Q: The target is the Obg domain of the GTPase Obg from Clostridioides difficile: MFIDKARIFVKAGNGGNGSVAFRREKYVPAGGPDGGDGGRGASIIFEVDLGLRTLMDFKYQKKYQAQNGGDGSKGKRAGKNGENLVLKVPAGTVIRDEATGLVLADLKKEGDTAIVAKGGIGGKGNQHFANAVRQAPAFAKSGTDGEERWITLELKMI

The starting design is a 77-residue minibinder: DKKEILEKLRELAKKSPPSIRKALLAVVEYSEKSDAFWEMFKEFALSILGLSDPEDNKHKVIIVVGGETTIVPPPGQ

Predicted structure:
Amino acid sequence: MFIDKARIFVKAGNGGNGSVAFRREKYVPAGGPDGGDGGRGASIIFEVDLGLRTLMDFKYQKKYQAQNGGDGSKGKRAGKNGENLVLKVPAGTVIRDEATGLVLADLKKEGDTAIVAKGGIGGKGNQHFANAVRQAPAFAKSGTDGEERWITLELKMI
Amino acid sequence: DKKEILEKLRELAKKSPPSIRKALLAVVEYSEKSDAFWEMFKEFALSILGLSDPEDNKHKVIIVVGGETTIVPPPGQ
């Protein structure tokens, strides 16, 4: 079956949160801030695959979600970055944002790629916000949300 | 500038759910007591109030007081 148009929902991963943590050592009453940063959320990337001639894979799977970044943790440990989700399309595929009509990508030849939903940025942990005030509140930043949208895929080489 | 921003945070705290109000009032109190704390917190205060760059406003501020974690949502969300 030949499919030359598809409509799918893509959701990039959120960034992980920064952590609020303090170093805990045996027999040490207070440790410094050691909360790690959140990891990057995964992006959704389209790539040309010359072995494909139709958009048939997108007939049956309409929703795609990329991996979130991991939260930061104690020991200044960063959260894991999300692994990008690479989706394959034939050469000659045009990708549009459904809501705006804007062309997000025009993938013409082998090796062409495009990010169509960008992953969120990881938040900063409290390791970056040391202060000298004992018993003071601690703070950190969250990750940002990954992009999400409905997109249309059109194969113009029919 | 400091006093005006802290007054705005107090007003926001009055409109907030109890857990967020408690966290906001705590950071206001410590900011009034310590210029060092205020210098570390002021960019977060601006973000909470929606007075920073749009990119910075996308991050939520996480506040921990006495072992309790509070997440303050970005403005207008």

Where do they meet?

A: The site centers on the target's strand from A138 to K141 and the loops around it. The binder's first strand pairs with it, through backbone hydrogen bonds from I62 to target A140 and from V64 to target A138, while the binder's second and third helices cover target P137, F139 and F129. All structures and outcomes here are computed, with no experiment to confirm them. Each variant is compared with the parent, the best design so far, and replaces it only by doing better.

Q: Quick sanity check on V27→W, Y30→S and M40→Y: predicted gain, loss or wash?

A: Loss. In the second helix, W27 trades target P137 for F139, and S30 gives up tyrosine's packing on target Q135 through P137 and its hydrogen bond to Q135. In the third helix, Y40 keeps only target F129. Thinner coverage around P137 may be the cost.

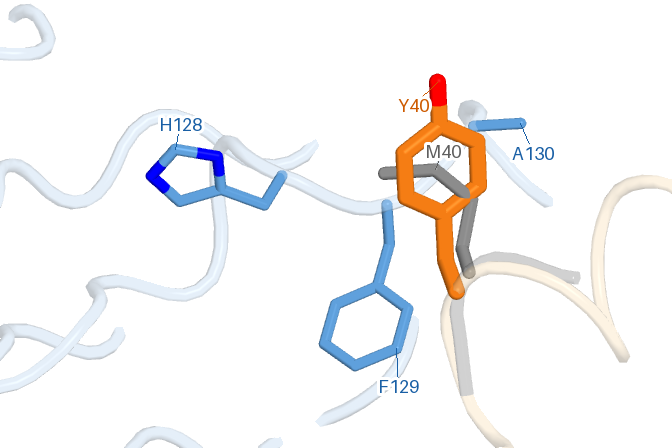
M40→Y near target H128, F129 and A130, with the old binder laid onto the new pose; old side chains are gray, new ones orange and target residues blue. Throughout, dashed lines are the polar contacts of just the one model drawn; the text goes by what most predictions agree on, which may be fewer bonds.

Q: I only have budget for variants predicted to improve binding. Does A26→Y with F41→I and V61→Y qualify?

A: It doesn't; predicted binding goes down. Y26 hardly reaches the target, I41 still meets target F139, and Y61 on the strand gains target K141. But the binder's F44 loses target F129, A140 and K141, which may outweigh that gain.

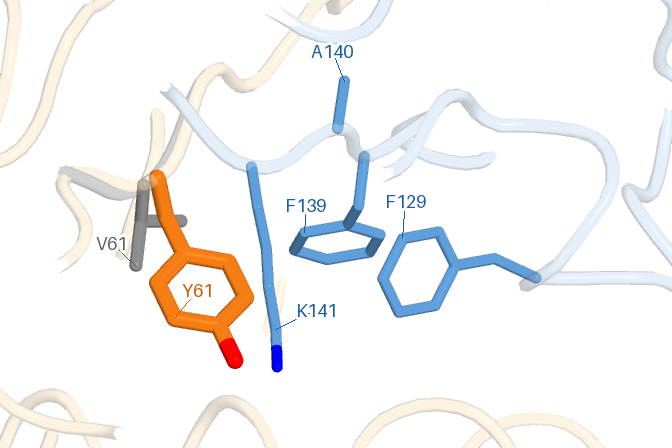
V61→Y with target F129, F139, A140 and K141.

Q: Do M40→Y, K60→Y and I63→V reduce predicted binding?

A: Yes, sharply, and no reliable pose remains. In the parent, M40 lies against the target's F129 loop, K60 holds target S142 through its backbone just before the strand, and I63 only grazes the target. Without a pose, the cause stays open.

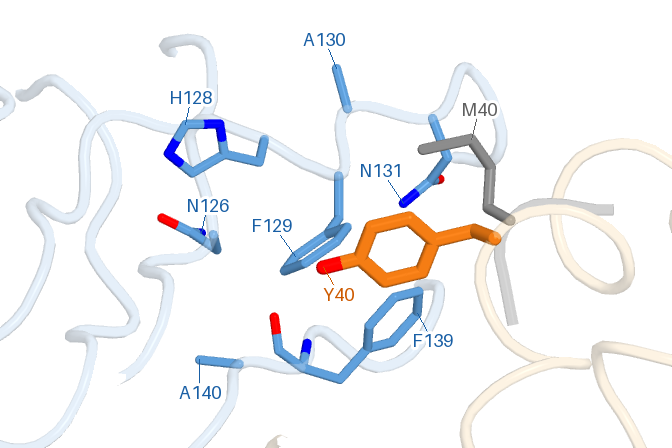
M40→Y near target F129, A130, N131 and F139, with the variant laid onto the parent's pose.

Q: S47→Y and I62→L: predicted gain, loss or wash?

A: Loss. Y47, in the third helix, stays at the fringe of target K141. L62 keeps the backbone bond and packing at target A140 but lets go of N17, K141 and S142. Leucine branches farther from the backbone than isoleucine and may fit this spot less well.

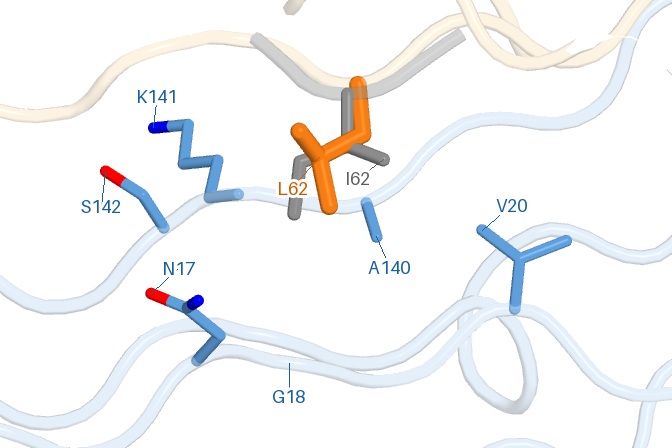
I62→L among target N17, V20, A140, K141 and S142.

Q: Does A26→V with F41→Y and I62→F earn a place in the budget?

A: It doesn't; predicted binding drops. V26 now rests on target P137, and Y41 adds a hydrogen bond to that residue's backbone while keeping F139. F62 loses only target K141. These contacts don't readily explain the drop.

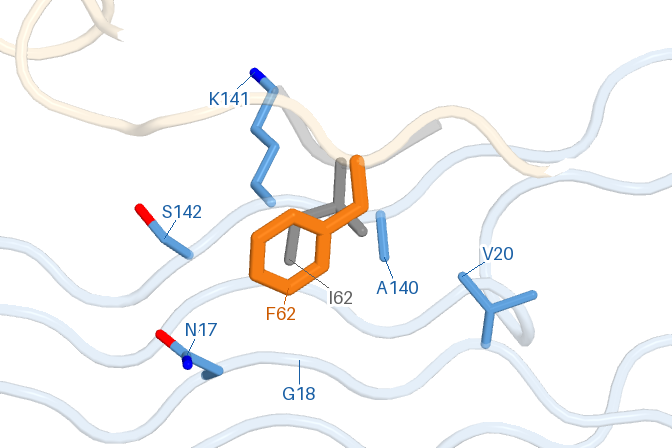
I62→F among target N17, A140, K141 and S142.

Q: Do A26→K, F37→Y and M40→S weaken predicted binding?

A: No, they strengthen it, and all three enter the parent. In the third helix, Y37 keeps the ring's packing on target A136, P137 and F139, reaches V133, and hydrogen-bonds to the P137 backbone. S40 gives up methionine's packing, and K26 stays marginal. The new hydroxyl at 37 may help, but its effect isn't isolated.

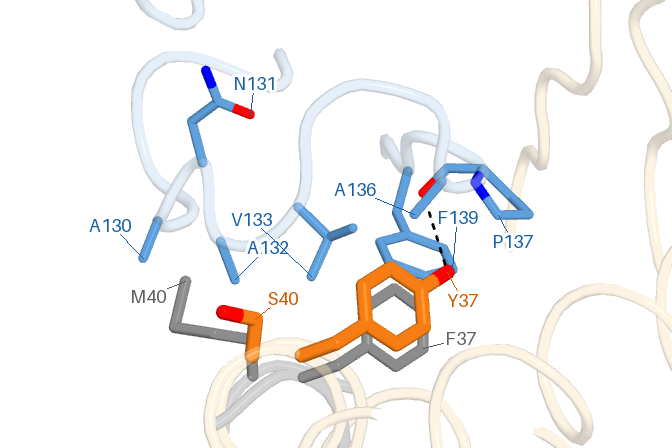
F37→Y and M40→S beside target A130, V133, A136, P137 and F139.

Q: Quick check on Y37→F, F44→A and V64→A: what is the prediction?

A: A large loss, with a shifted pose. F37 has no lasting contact, and A44 keeps only F139 of the target residues that the ring covered. A64 retains its backbone bond and target V20. The binder's V27 and Y30 also lose contacts, suggesting that the helices have slipped.

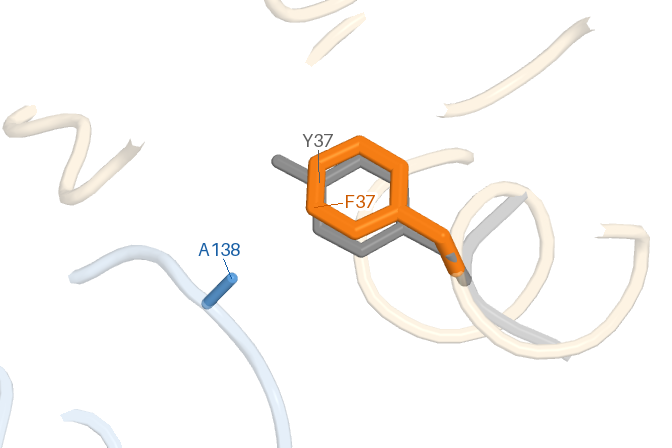
Y37→F with target A138, the old binder laid onto the new pose.

Q: Would E43→Y with F44→K and V64→P qualify for the budget?

A: No; predicted binding falls steeply, and the binder finds no dependable placement. E43 only brushes target F129 in the parent. Lysine at 44 puts a positive charge between target F129, F139 and K141, and proline at 64 lacks the backbone NH used in strand pairing. Either could be disruptive.

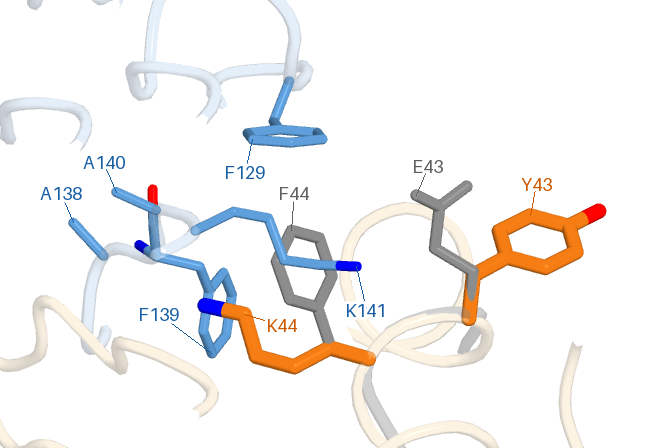
F44→K and E43→Y near target F129, F139 and K141, with the variant laid onto the parent's pose.

Q: Do F44→W, V61→Y and I62→M reduce predicted binding?

A: Yes, greatly, leaving no trustworthy pose. The parent's F44 and I62 both touch target A140 and K141, with V61 close by. Larger rings at 44 and 61 may crowd this region, while flexible methionine may support the strand less well than isoleucine.

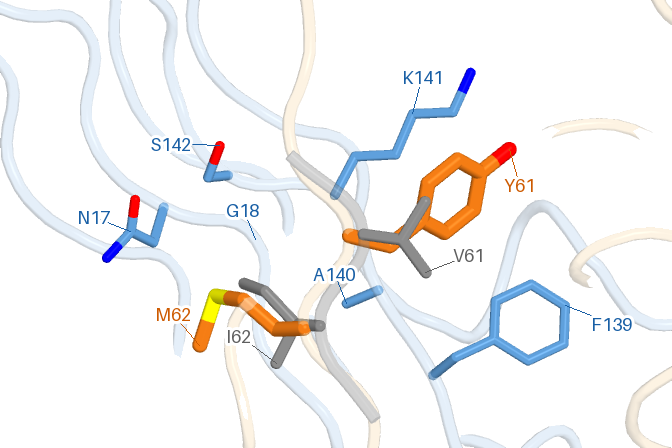
I62→M and V61→Y near target N17, F139, A140, K141 and S142.

Q: K26→L, I62→S and V64→A: predicted gain, loss or wash?

A: Loss. L26 remains peripheral. S62 and A64 keep their backbone bonds, but 62 loses all its packing and 64 loses target V20. Strand pairing seems to need support from the side chains.

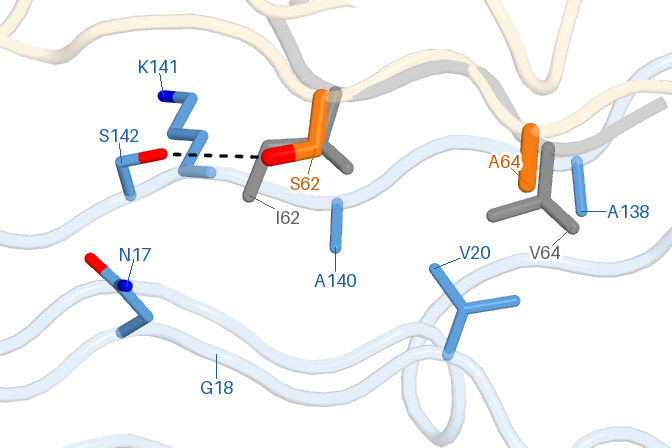
I62→S and V64→A with target N17, V20, A138 and A140.

Q: Is K26→Y with V27→I and I62→R worth the budget?

A: It isn't; predicted binding declines. Y26 and I27 both lie on target P137, and R62 matches isoleucine's contacts, though the binder's Y30 loses target V133. A positive charge near target K141 could be unfavorable, but the contacts settle little.

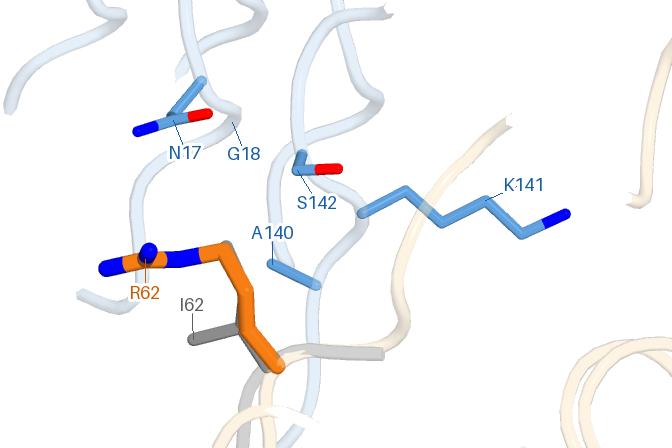
I62→R with target N17, A140, K141 and S142.

Q: Do F44→L and D56→L lower predicted binding?

A: Yes, they lower it. L44 keeps target F129, F139 and K141 but not A140. In the fourth helix, uncharged L56 cannot keep the salt bridge that the parent's D56 makes with target K141. Despite new hydrogen bonds to the target's F129 loop, the binder's V27 and Y30 lose packing, so the cost may be shared.

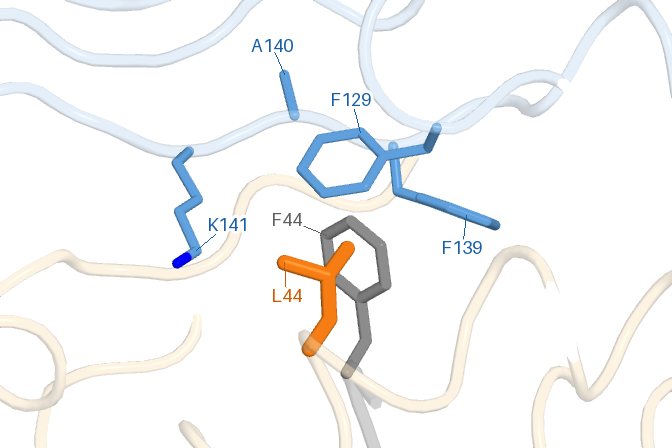
F44→L with target F129, F139, A140 and K141.

Q: Sanity check on F44→R and H59→K: which way does the prediction go?

A: Toward a large loss, with no settled pose. The parent's H59, in the loop before the strand, nestles against target I121, K141 and T144 and hydrogen-bonds to the S142 backbone. Both substitutions replace a ring with a positive charge near target K141, so repulsion and lost packing are plausible causes.

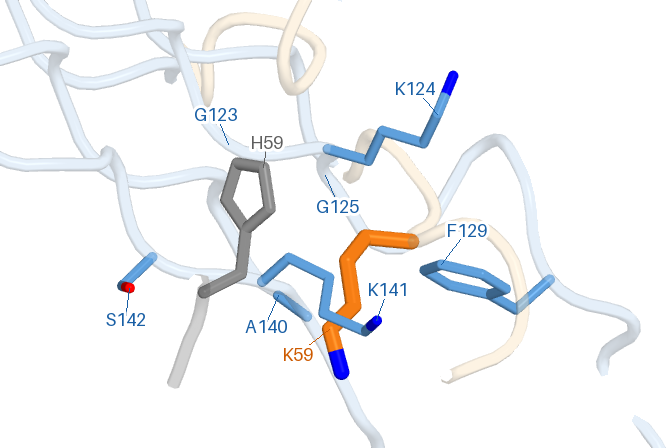
H59→K near target G123, K141 and S142, with the variant laid onto the parent's pose.

Q: Does Y30→W with Y37→T qualify for the budget?

A: It qualifies; predicted binding goes up, and both are carried forward. W30 covers the same target residues, V133 and Q135 through P137, with a broader ring. T37 gives up tyrosine's packing and hydrogen bond, yet the binder's F41 gains target P137, V61 gains K141 and I63 gains F139. A large ring at 30 with a small residue at 37 may let the binder sit more snugly.

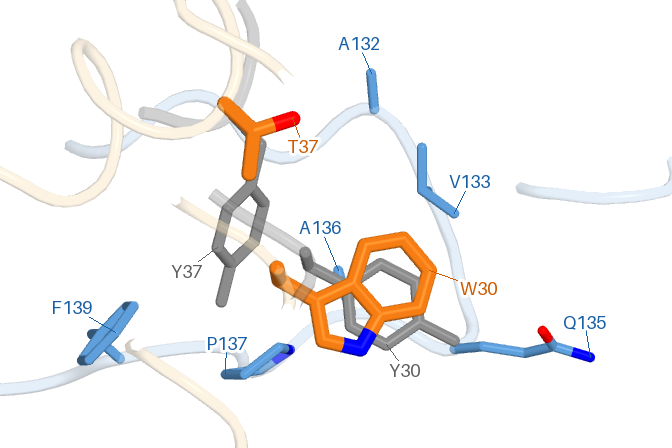
Y30→W and Y37→T beside target V133, Q135, A136, P137 and F139.

Q: Do W30→Y and F44→P reduce predicted binding?

A: Yes, by a lot. Y30 makes no consistent contact, P44 keeps only target F139, and the binder's V27 and F41 leave target P137. Tyrosine at 30 packs well in earlier designs, so proline distorting the third helix is the likelier cause.

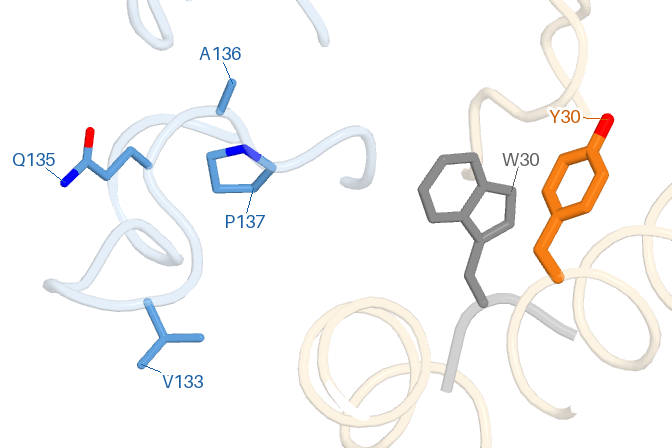
W30→Y beside target V133, Q135, A136 and P137.

Q: W30→Y, A36→E and T37→Y: predicted gain, loss or wash?

A: Loss. Y37 regains its hydrogen bond to target P137 and much of its packing, but Y30 misses target V133 and Q135. The binder's F41 and V61 lose target P137 and K141, respectively. E36 stays off the target, so the result supports pairing W30 with T37.

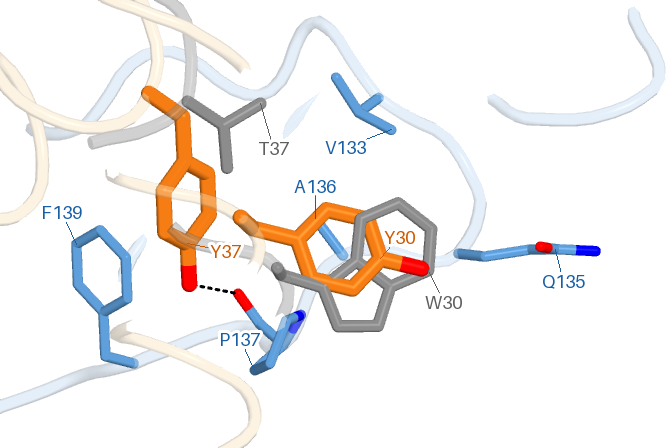
W30→Y and T37→Y with target V133, Q135, A136, P137 and F139.

Q: Should the budget cover F41→V with I62→L and V64→M?

A: No; predicted binding drops heavily, and the pose becomes uncertain. Valine at 41 is probably too short to span target P137 and F139. The strand also loses two beta-branched residues, a shape that favors strands, where it meets target N17, V20 and A140.

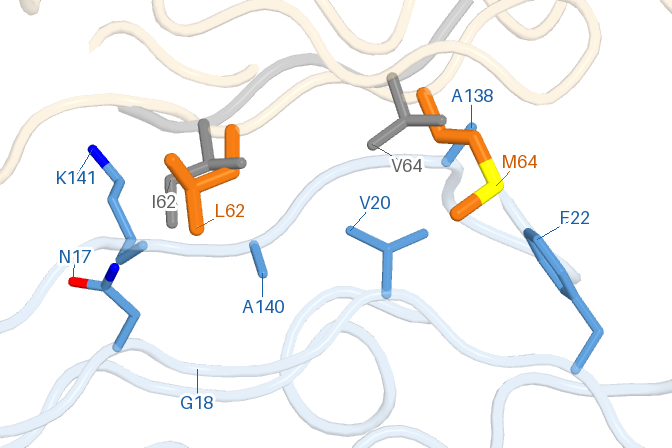
I62→L and V64→M near target N17, V20, A138 and A140.

Q: Do F44→L, S47→M and I62→K reduce predicted binding?

A: Yes, severely, with no credible pose. In the parent, F44 and I62 both pack against target K141, and S47 skims it. An earlier variant with L44 still docks, so lysine's charge, methionine's bulk or the combination may be responsible.

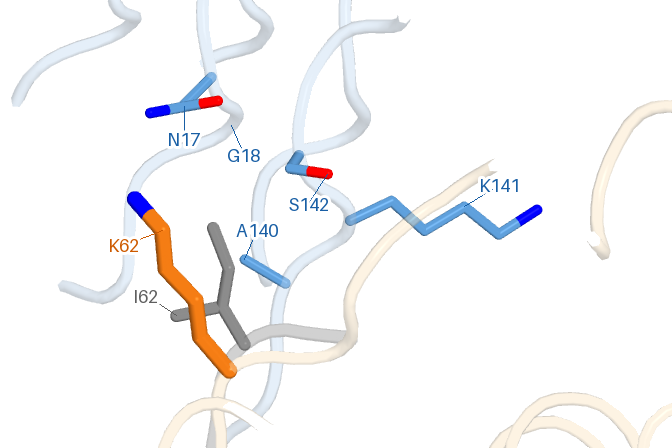
I62→K near target N17, A140, K141 and S142.

Q: Which design comes out best overall?

A: The one carrying A26→K, Y30→W, F37→T and M40→S, which has a confidently modelled interface and is predicted to bind far better than the start: DKKEILEKLRELAKKSPPSIRKALLKVVEWSEKSDATWESFKEFALSILGLSDPEDNKHKVIIVVGGETTIVPPPGQ

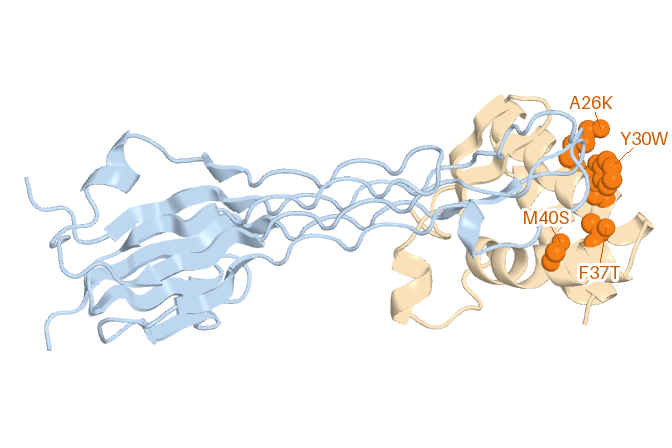
The final complex, with the target pale blue, the binder pale orange and side chains that differ from the start as orange spheres.

Q: What does this target want from a binder?

A: The predictions favor a paired strand backed by hydrophobic helix packing, though substitutions come in groups and single positions are judged by inference. On the strand, they favor beta-branched I62 and V64, bonded to the target's A140 and A138 backbone and packed against N17 and V20. Just before it, H59 and the K60 backbone hold target S142, and acidic D56 pairs with target K141.

On the helices, they favor a broad aromatic at 30 over target V133 and Q135 through P137, with small residues at 37 and 40. V27 and F41 cover target P137 and F139, and F44 spans target F129, F139 and K141. Every variant that replaces F41, F44 or I62 fares worse. The predictions argue against proline in the third helix or the strand, new positive charges near target K141, and trimming the strand's side chains.